# A minibinder against a DUF4065 domain-containing protein

The binder covered a mostly helical surface of its target, a DUF4065 domain-containing protein from Bacillota. The site ran from a hydrophobic groove with an acidic rim, across a patch of tyrosines and an arginine-bearing helix, to a leucine in a loop.

Target sequence: MEAYSNIGEVANWFIAHDQNITPKKLQKLLYYAYAWSLVFFNEDVTELDNRLFQADFQAWVHGPVNPSIYEKYKHFGYNVITRPNHAADVLVGNPDLLDLLEQVESVYGQYDGNSLERLTHSEAPWQKARGNARPLDSSNALISDVDMYNYYGQLLGD

Starting 64-residue binder: MRRSIRSLREWAKRFNMAGIVKDVSERYVRNTVRYIREHPEEKEEILREVAAETAEEVERAFRA

Predicted complex (target, then binder):
Amino acid sequence: MEAYSNIGEVANWFIAHDQNITPKKLQKLLYYAYAWSLVFFNEDVTELDNRLFQADFQAWVHGPVNPSIYEKYKHFGYNVITRPNHAADVLVGNPDLLDLLEQVESVYGQYDGNSLERLTHSEAPWQKARGNARPLDSSNALISDVDMYNYYGQLLGD
Amino acid sequence: MRRSIRSLREWAKRFNMAGIVKDVSERYVRNTVRYIREHPEEKEEILREVAAETAEEVERAFRA
Repeated sequence: MEAYSNIGEVANWFIAHDQNITPKKLQKLLYYAYAWSLVFFNEDVTELDNRLFQADFQAWVHGPVNPSIYEKYKHFGYNVITRPNHAADVLVGNPDLLDLLEQVESVYGQYDGNSLERLTHSEAPWQKARGNARPLDSSNALISDVDMYNYYGQLLGD
Repeated sequence: MRRSIRSLREWAKRFNMAGIVKDVSERYVRNTVRYIREHPEEKEEILREVAAETAEEVERAFRA
């Protein structure tokens, strides 16, 4: 298994390059970057050896969440994360990773965290991890890498 | 050979991503109203848990 970065460095990149990123929006952008990395960096669902970073996403009430990123940024609440003078150089010298982040930001970054939450609720990976949970049931169920690969991969029409 | 990363932007344009997000948001409100009608005892907790703007959308749709 090869992780090309870590979730903290990717988070710093999104904070530096997104205009109005809240903790909820950050989680969703990290989730989509991770999920699309499974699609773009692998050729076979049985061998998902390559990924953007090594991290789990849990199927929380409000969509996919990485708990360590939650703890790190929760003090901003619903506000824009204000991290002045922090530039993320996380992916200097790796053009494929930088291209992935830029495309995720271009496609998803124009939407706020609430819109992205609603989008993840409509997608199979989160739904399958929720299983029979009621809308407000808390859950720490992991969102499956295989489910992410299959769902997002089929959107490309291969 | 790995898939081209550049195809994500092309997919988003071809399938009208803005339209998808709008439709998903409208469906989310409708489903929330339907759930509350089936579980009226949960209404206050649900409206407390969603964003304030979403709570207003649900309240308007619920009264319609």

Binder helix 1 lay in the groove by target F40 and Q103, helix 2 crossed target Y111 and R118, helix 3 met target L136, and helix 4 returned to R118. All structures were predicted, and the binding outcomes were computed from them rather than measured. Each variant was compared with the template, the best design up to that point.

## The edges of the site

R6L/A51Q left predicted binding unchanged. In helix 1, R6 had only grazed target D99 and Q103, and leucine still grazed Q103. At loop position 51, glutamine turned a marginal contact into hydrogen bonds with target N114 and E117. Such bonds may only repay the cost of displacing water, and the starting design remained the template.

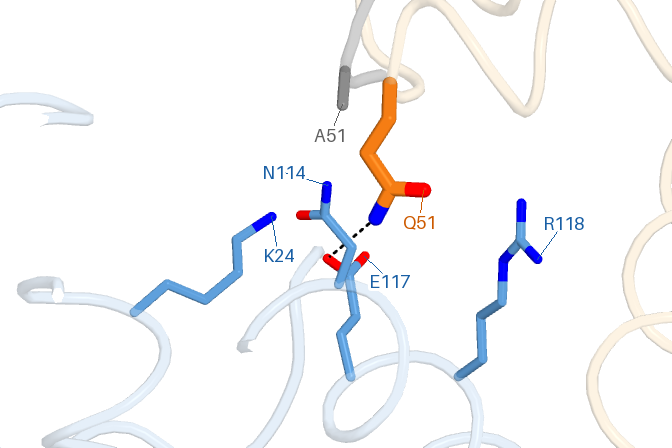
A51Q beside target K24, N114, E117 and R118, with the old side chain in gray, the new in orange and target residues in blue. Throughout, dashed lines are the polar contacts of just the one model drawn; the discussion ignores those that don't recur across predictions.

I46Y, in helix 3, also made no appreciable difference to predicted binding. Tyrosine rested against target L136 as isoleucine had, so the ring was accommodated but found no new partner.

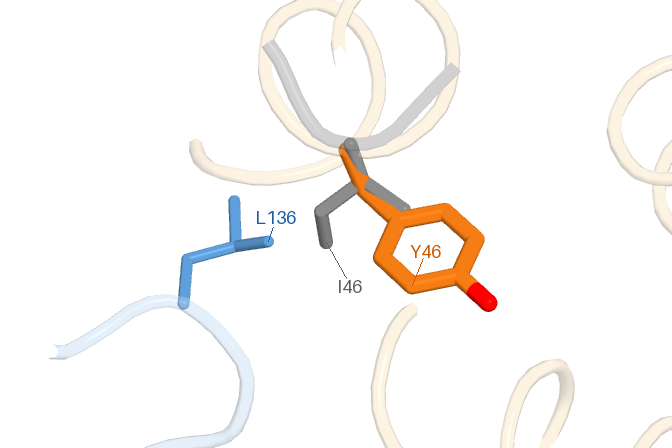
I46Y beside target L136.

## The groove and the outlying loops

Predicted binding was reduced by R9D. In helix 1, arginine had lain along target Q103 and shared a backbone hydrogen bond with it. The variant could not be placed reliably, although repulsion between aspartate and nearby target D99 and E102 is a plausible cause.

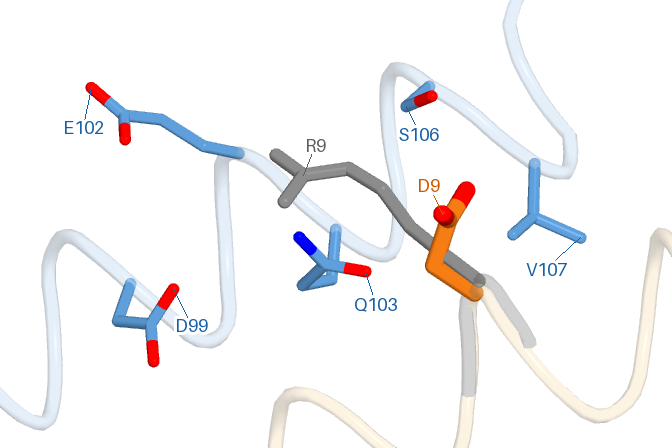
R9D with target D99, E102, Q103, S106 and V107.

L8Y/E42A reduced predicted binding sharply. Binder L8 had nestled among target W36, F40, Q103 and V104, whereas E42 in helix 3 merely brushed target R134. No dependable pose emerged. Tyrosine may have crowded the groove, but the two swaps were not separated.

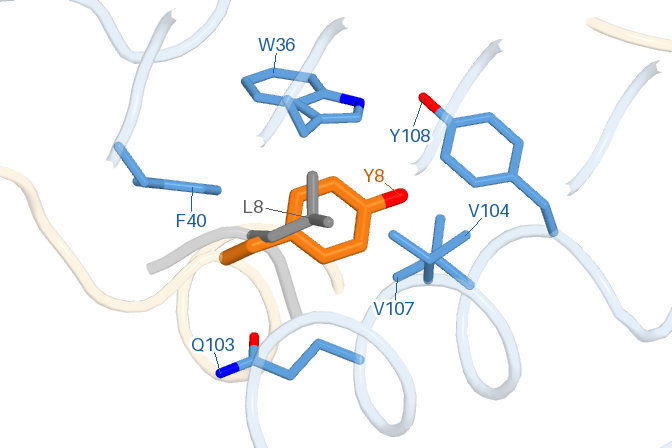
L8Y laid onto the earlier pose, with target W36, F40, Q103, V104, V107 and Y108.

With L8K, predicted binding was about the same. The binder, however, adopted a different pose, in which lysine had left the hydrophobic cluster and only skimmed target D96. This was therefore no evidence that the groove accepted a charge, and the template kept leucine.

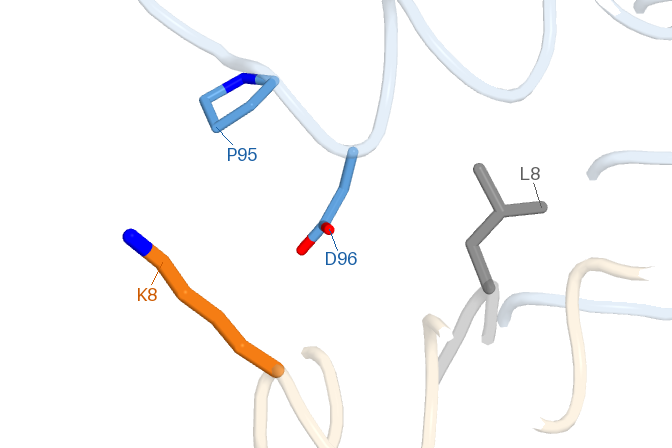
L8K near target P95 and D96, with the old binder laid onto the new pose.

Y35F/E49W brought a large reduction in predicted binding. Y35 in helix 2 had leaned on target P135, and E49 in helix 3 on target L136. One swap removed a hydroxyl and the other replaced an acid with a bulky ring, but without a trustworthy pose neither could be singled out.

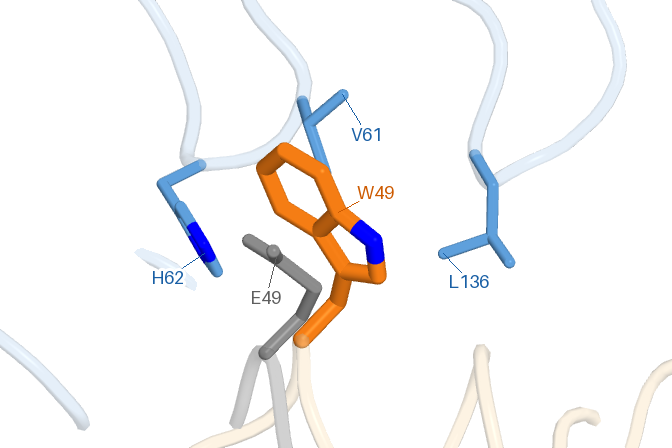
E49W with target V61, H62 and L136.

I5R left predicted binding unchanged. In helix 1, isoleucine had fitted among target F40, D96, D99, L100 and Q103. Arginine retained F40 and made a backbone hydrogen bond with Q103, perhaps offsetting the lost packing. The swap was not kept.

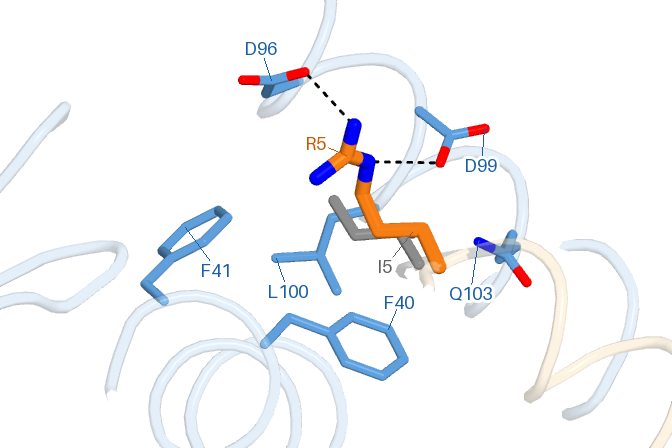
I5R with target F40, F41, D96, D99, L100 and Q103.

For R3L/A51L, predicted binding was greatly reduced. Both positions were in binder loops, with R3 against target V39 and A51 just within reach of target N114. The variant had no convincing placement, and those sparse contacts did not explain the loss.

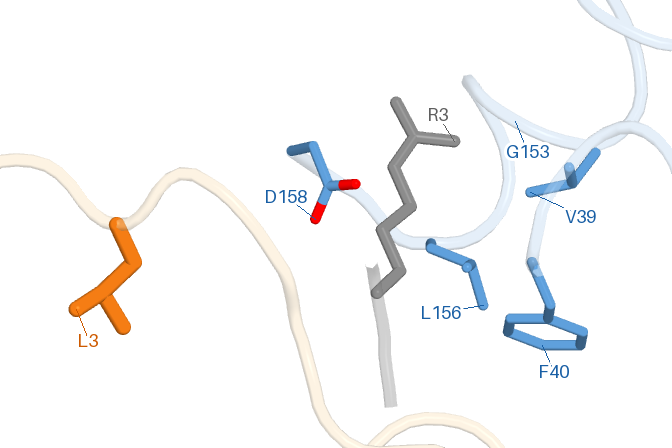
R3L laid onto the earlier pose, with target V39, F40, G153, L156 and D158.

## The central face and its flanks

M17F improved predicted binding and became the template. In helix 2, methionine had touched target Y108 and Y111. Phenylalanine held both and also reached target V107 and L119, suggesting that a rigid ring filled this hydrophobic patch more fully. The gain came despite the loss of a backbone hydrogen bond between binder A18 and target Y111.

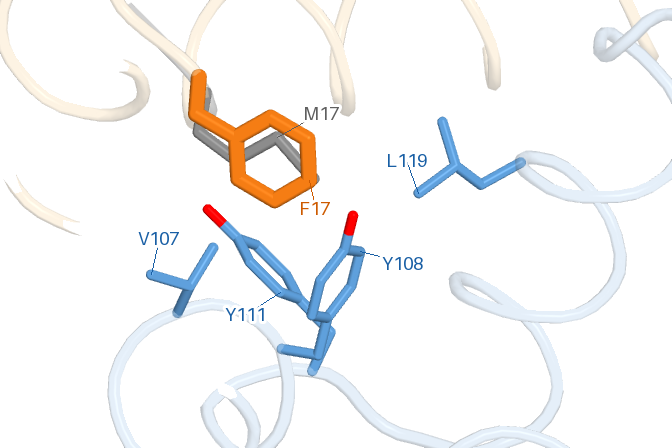
M17F with target V107, Y108, Y111 and L119.

On this template, V24K/E45S strongly reduced predicted binding. V24 in helix 2 had sat against target R118, L119 and S122, and lysine retained only S122. In helix 3, serine gave up the glutamate's contact with target L136. Either a positive charge near R118 or the lost packing could have contributed.

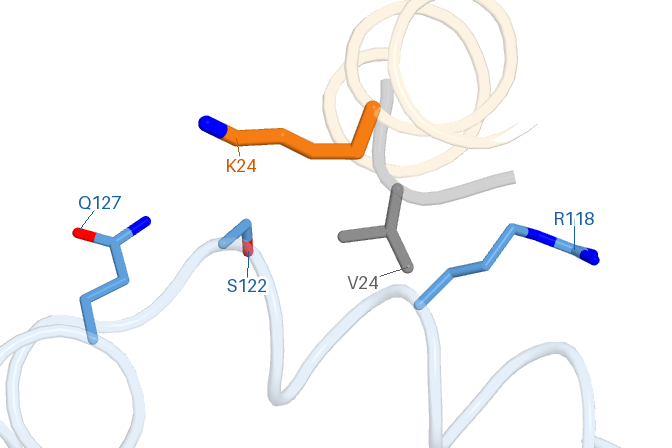
V24K near target R118, S122 and Q127, with the old binder laid onto the new pose.

Predicted binding fell steeply with I5E. Isoleucine had been surrounded by target F40, F41, D96, D99, L100 and Q103, and the variant yielded no reliable pose. Since arginine had been tolerated earlier, a negative charge beside the two aspartates was a likely problem.

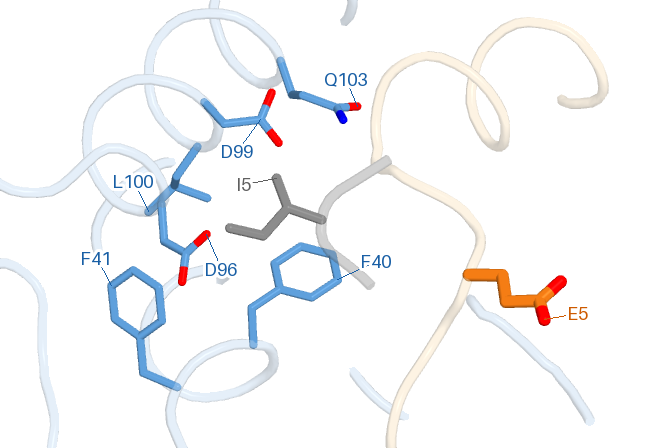
I5E laid onto the earlier pose, with target F40, F41, D96, D99, L100 and Q103.

E49N also reduced predicted binding by a wide margin. In this template the glutamate had a backbone hydrogen bond with target H62 as well as its contact with target L136. The shorter, neutral asparagine might have disturbed these, but the variant's placement was too uncertain to tell.

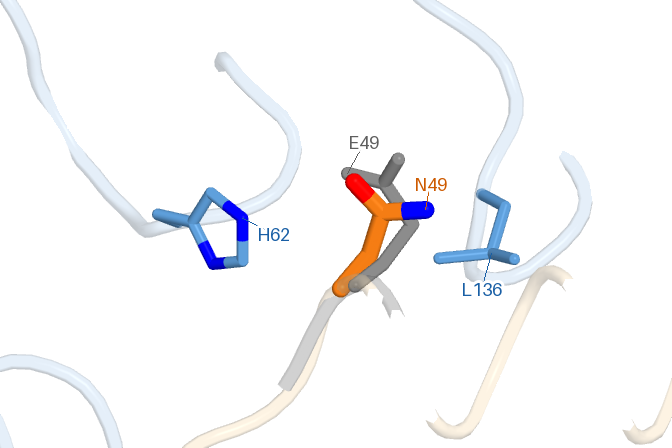
E49N with target H62 and L136.

## The target's C-terminus and R118

R3H/V24A improved predicted binding, and both swaps were carried forward. Binder R3 had by now only glancing contacts with target F40 and E43, whereas histidine settled against target F40 and L156 and hydrogen-bonded to D158. Alanine at 24 kept target L119 but let go of R118 and S122. Better anchoring of the loop, a looser fit under helix 2, or both may have helped.

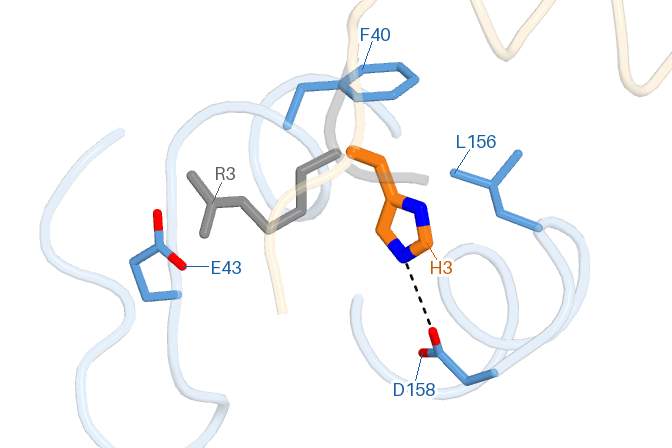
R3H with target F40, E43, L156 and D158.

With S7A/T54D, predicted binding improved, and this variant became the template. In helix 1, alanine sat against target L156, which serine had scarcely reached. In helix 4, aspartate replaced threonine's hydrogen bond to target R118 with a salt bridge, while binder E57 lost its own bridge to that arginine. Binder L8 also gained contact with target Y108, S25 with target R118, and E49 a hydrogen bond to target H62. Each swap suited its neighbour chemically, but their shares of the gain were unresolved.

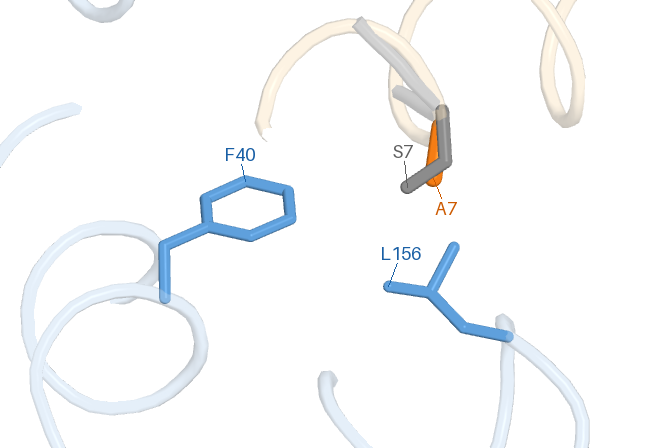
S7A with target F40 and L156.

## The acidic rim and the L136 loop

I5K/N31T reduced predicted binding. Lysine formed a salt bridge with target D96, touched D99 and made a backbone hydrogen bond with Q103, but abandoned isoleucine's contacts with F40 and L100. Binder L8 picked up interactions with target Q103 and V107. Position 31 in helix 2 had no persistent target contact before or after.

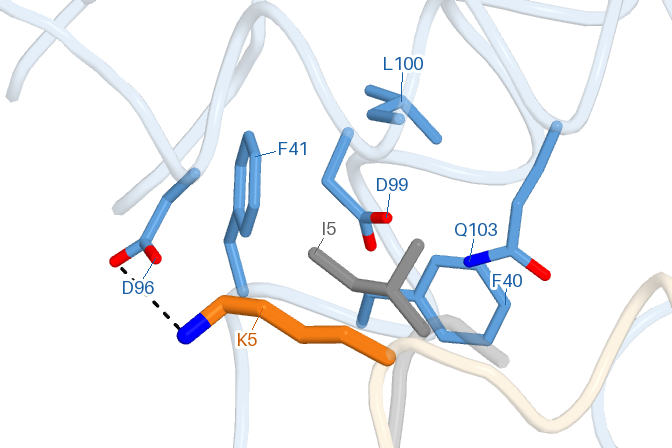
I5K with target F40, F41, D96, D99, L100 and Q103.

E49N, repeated on the current template, left predicted binding unchanged and was not adopted. Asparagine stayed against target L136 and lost the hydrogen bond to target H62. The swaps accepted since its earlier test may have made the binder less dependent on this position.

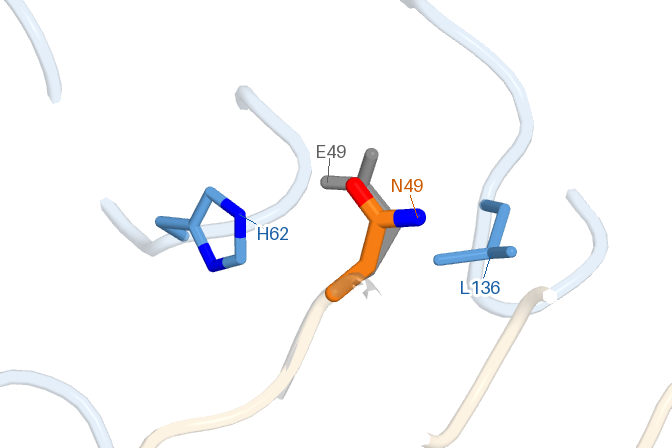
E49N beside target H62 and L136.

Predicted binding was reduced by I5K alone. Isoleucine's packing in the groove gave way to just a backbone hydrogen bond with target Q103, although binder L8 again gained interactions with target Q103 and V107. Lysine was thus enough to cause a loss, probably by giving up hydrophobic contact.

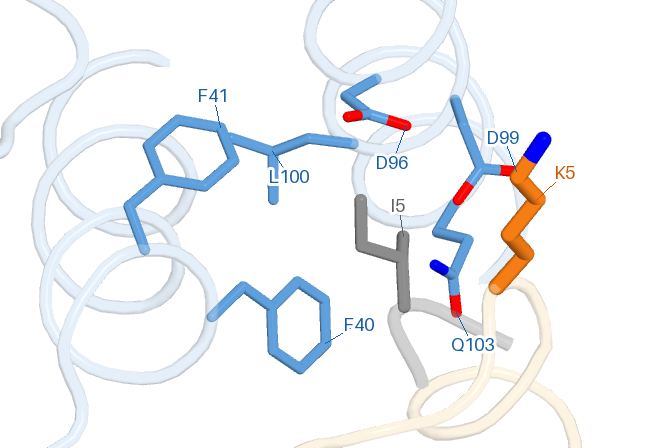
I5K beside target F40, F41, D96, D99, L100 and Q103.

I5K/E44D likewise reduced predicted binding. Lysine traded isoleucine's packing for a salt bridge to target D96, and neither acid at position 44 in helix 3 held on to the target. Binder A7 lost target L156, and L8 lost target Y108 while gaining a backbone hydrogen bond with Q103. The charge pair apparently could not compensate.

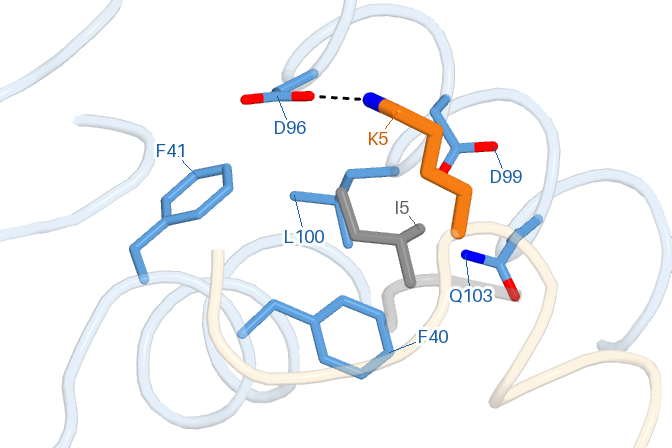
I5K among target F40, F41, D96, D99, L100 and Q103.

## The whole interface

The best design carried R3H/S7A/M17F/V24A/T54D. Its predicted binding was greatly improved over the start, and its interface was modelled with confidence.

Final sequence: MRHSIRALREWAKRFNFAGIVKDASERYVRNTVRYIREHPEEKEEILREVAAEDAEEVERAFRA

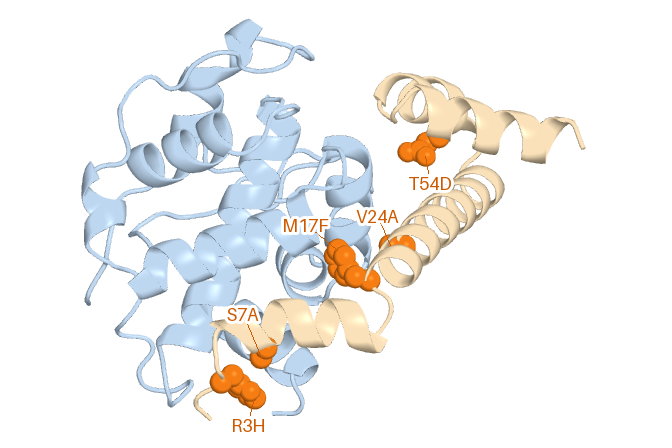
The final complex, with the target in pale blue, the binder in pale orange and side chains that differ from the start as orange spheres.

The predictions favored a binder with hydrophobic side chains along the groove and central face: I5 against target F40 and L100, L8 against target W36 and V104, and F17 among target V107, Y108, Y111 and L119. Of the retained swaps, only M17F was tested alone. The others arrived in pairs, placing a histidine at 3 by target D158, small alanines at 7 and 24 against target L156 and L119, and an acid at 54 opposite target R118. Binder Y35 and helix 3 covered target P135 and L136, with either isoleucine or tyrosine acceptable at 46.

The predictions disfavored acids at binder positions 5 and 9, near the acidic rim. They also disfavored lysine at 5, even when it made a salt bridge, though arginine was neutral on the starting design. Tyrosine at 8, lysine at 24, tryptophan at 49 and leucines at 3 and 51 were suspect, but only from paired swaps. Glutamate was the safer choice at 49, where the predicted cost of asparagine depended on the rest of the binder.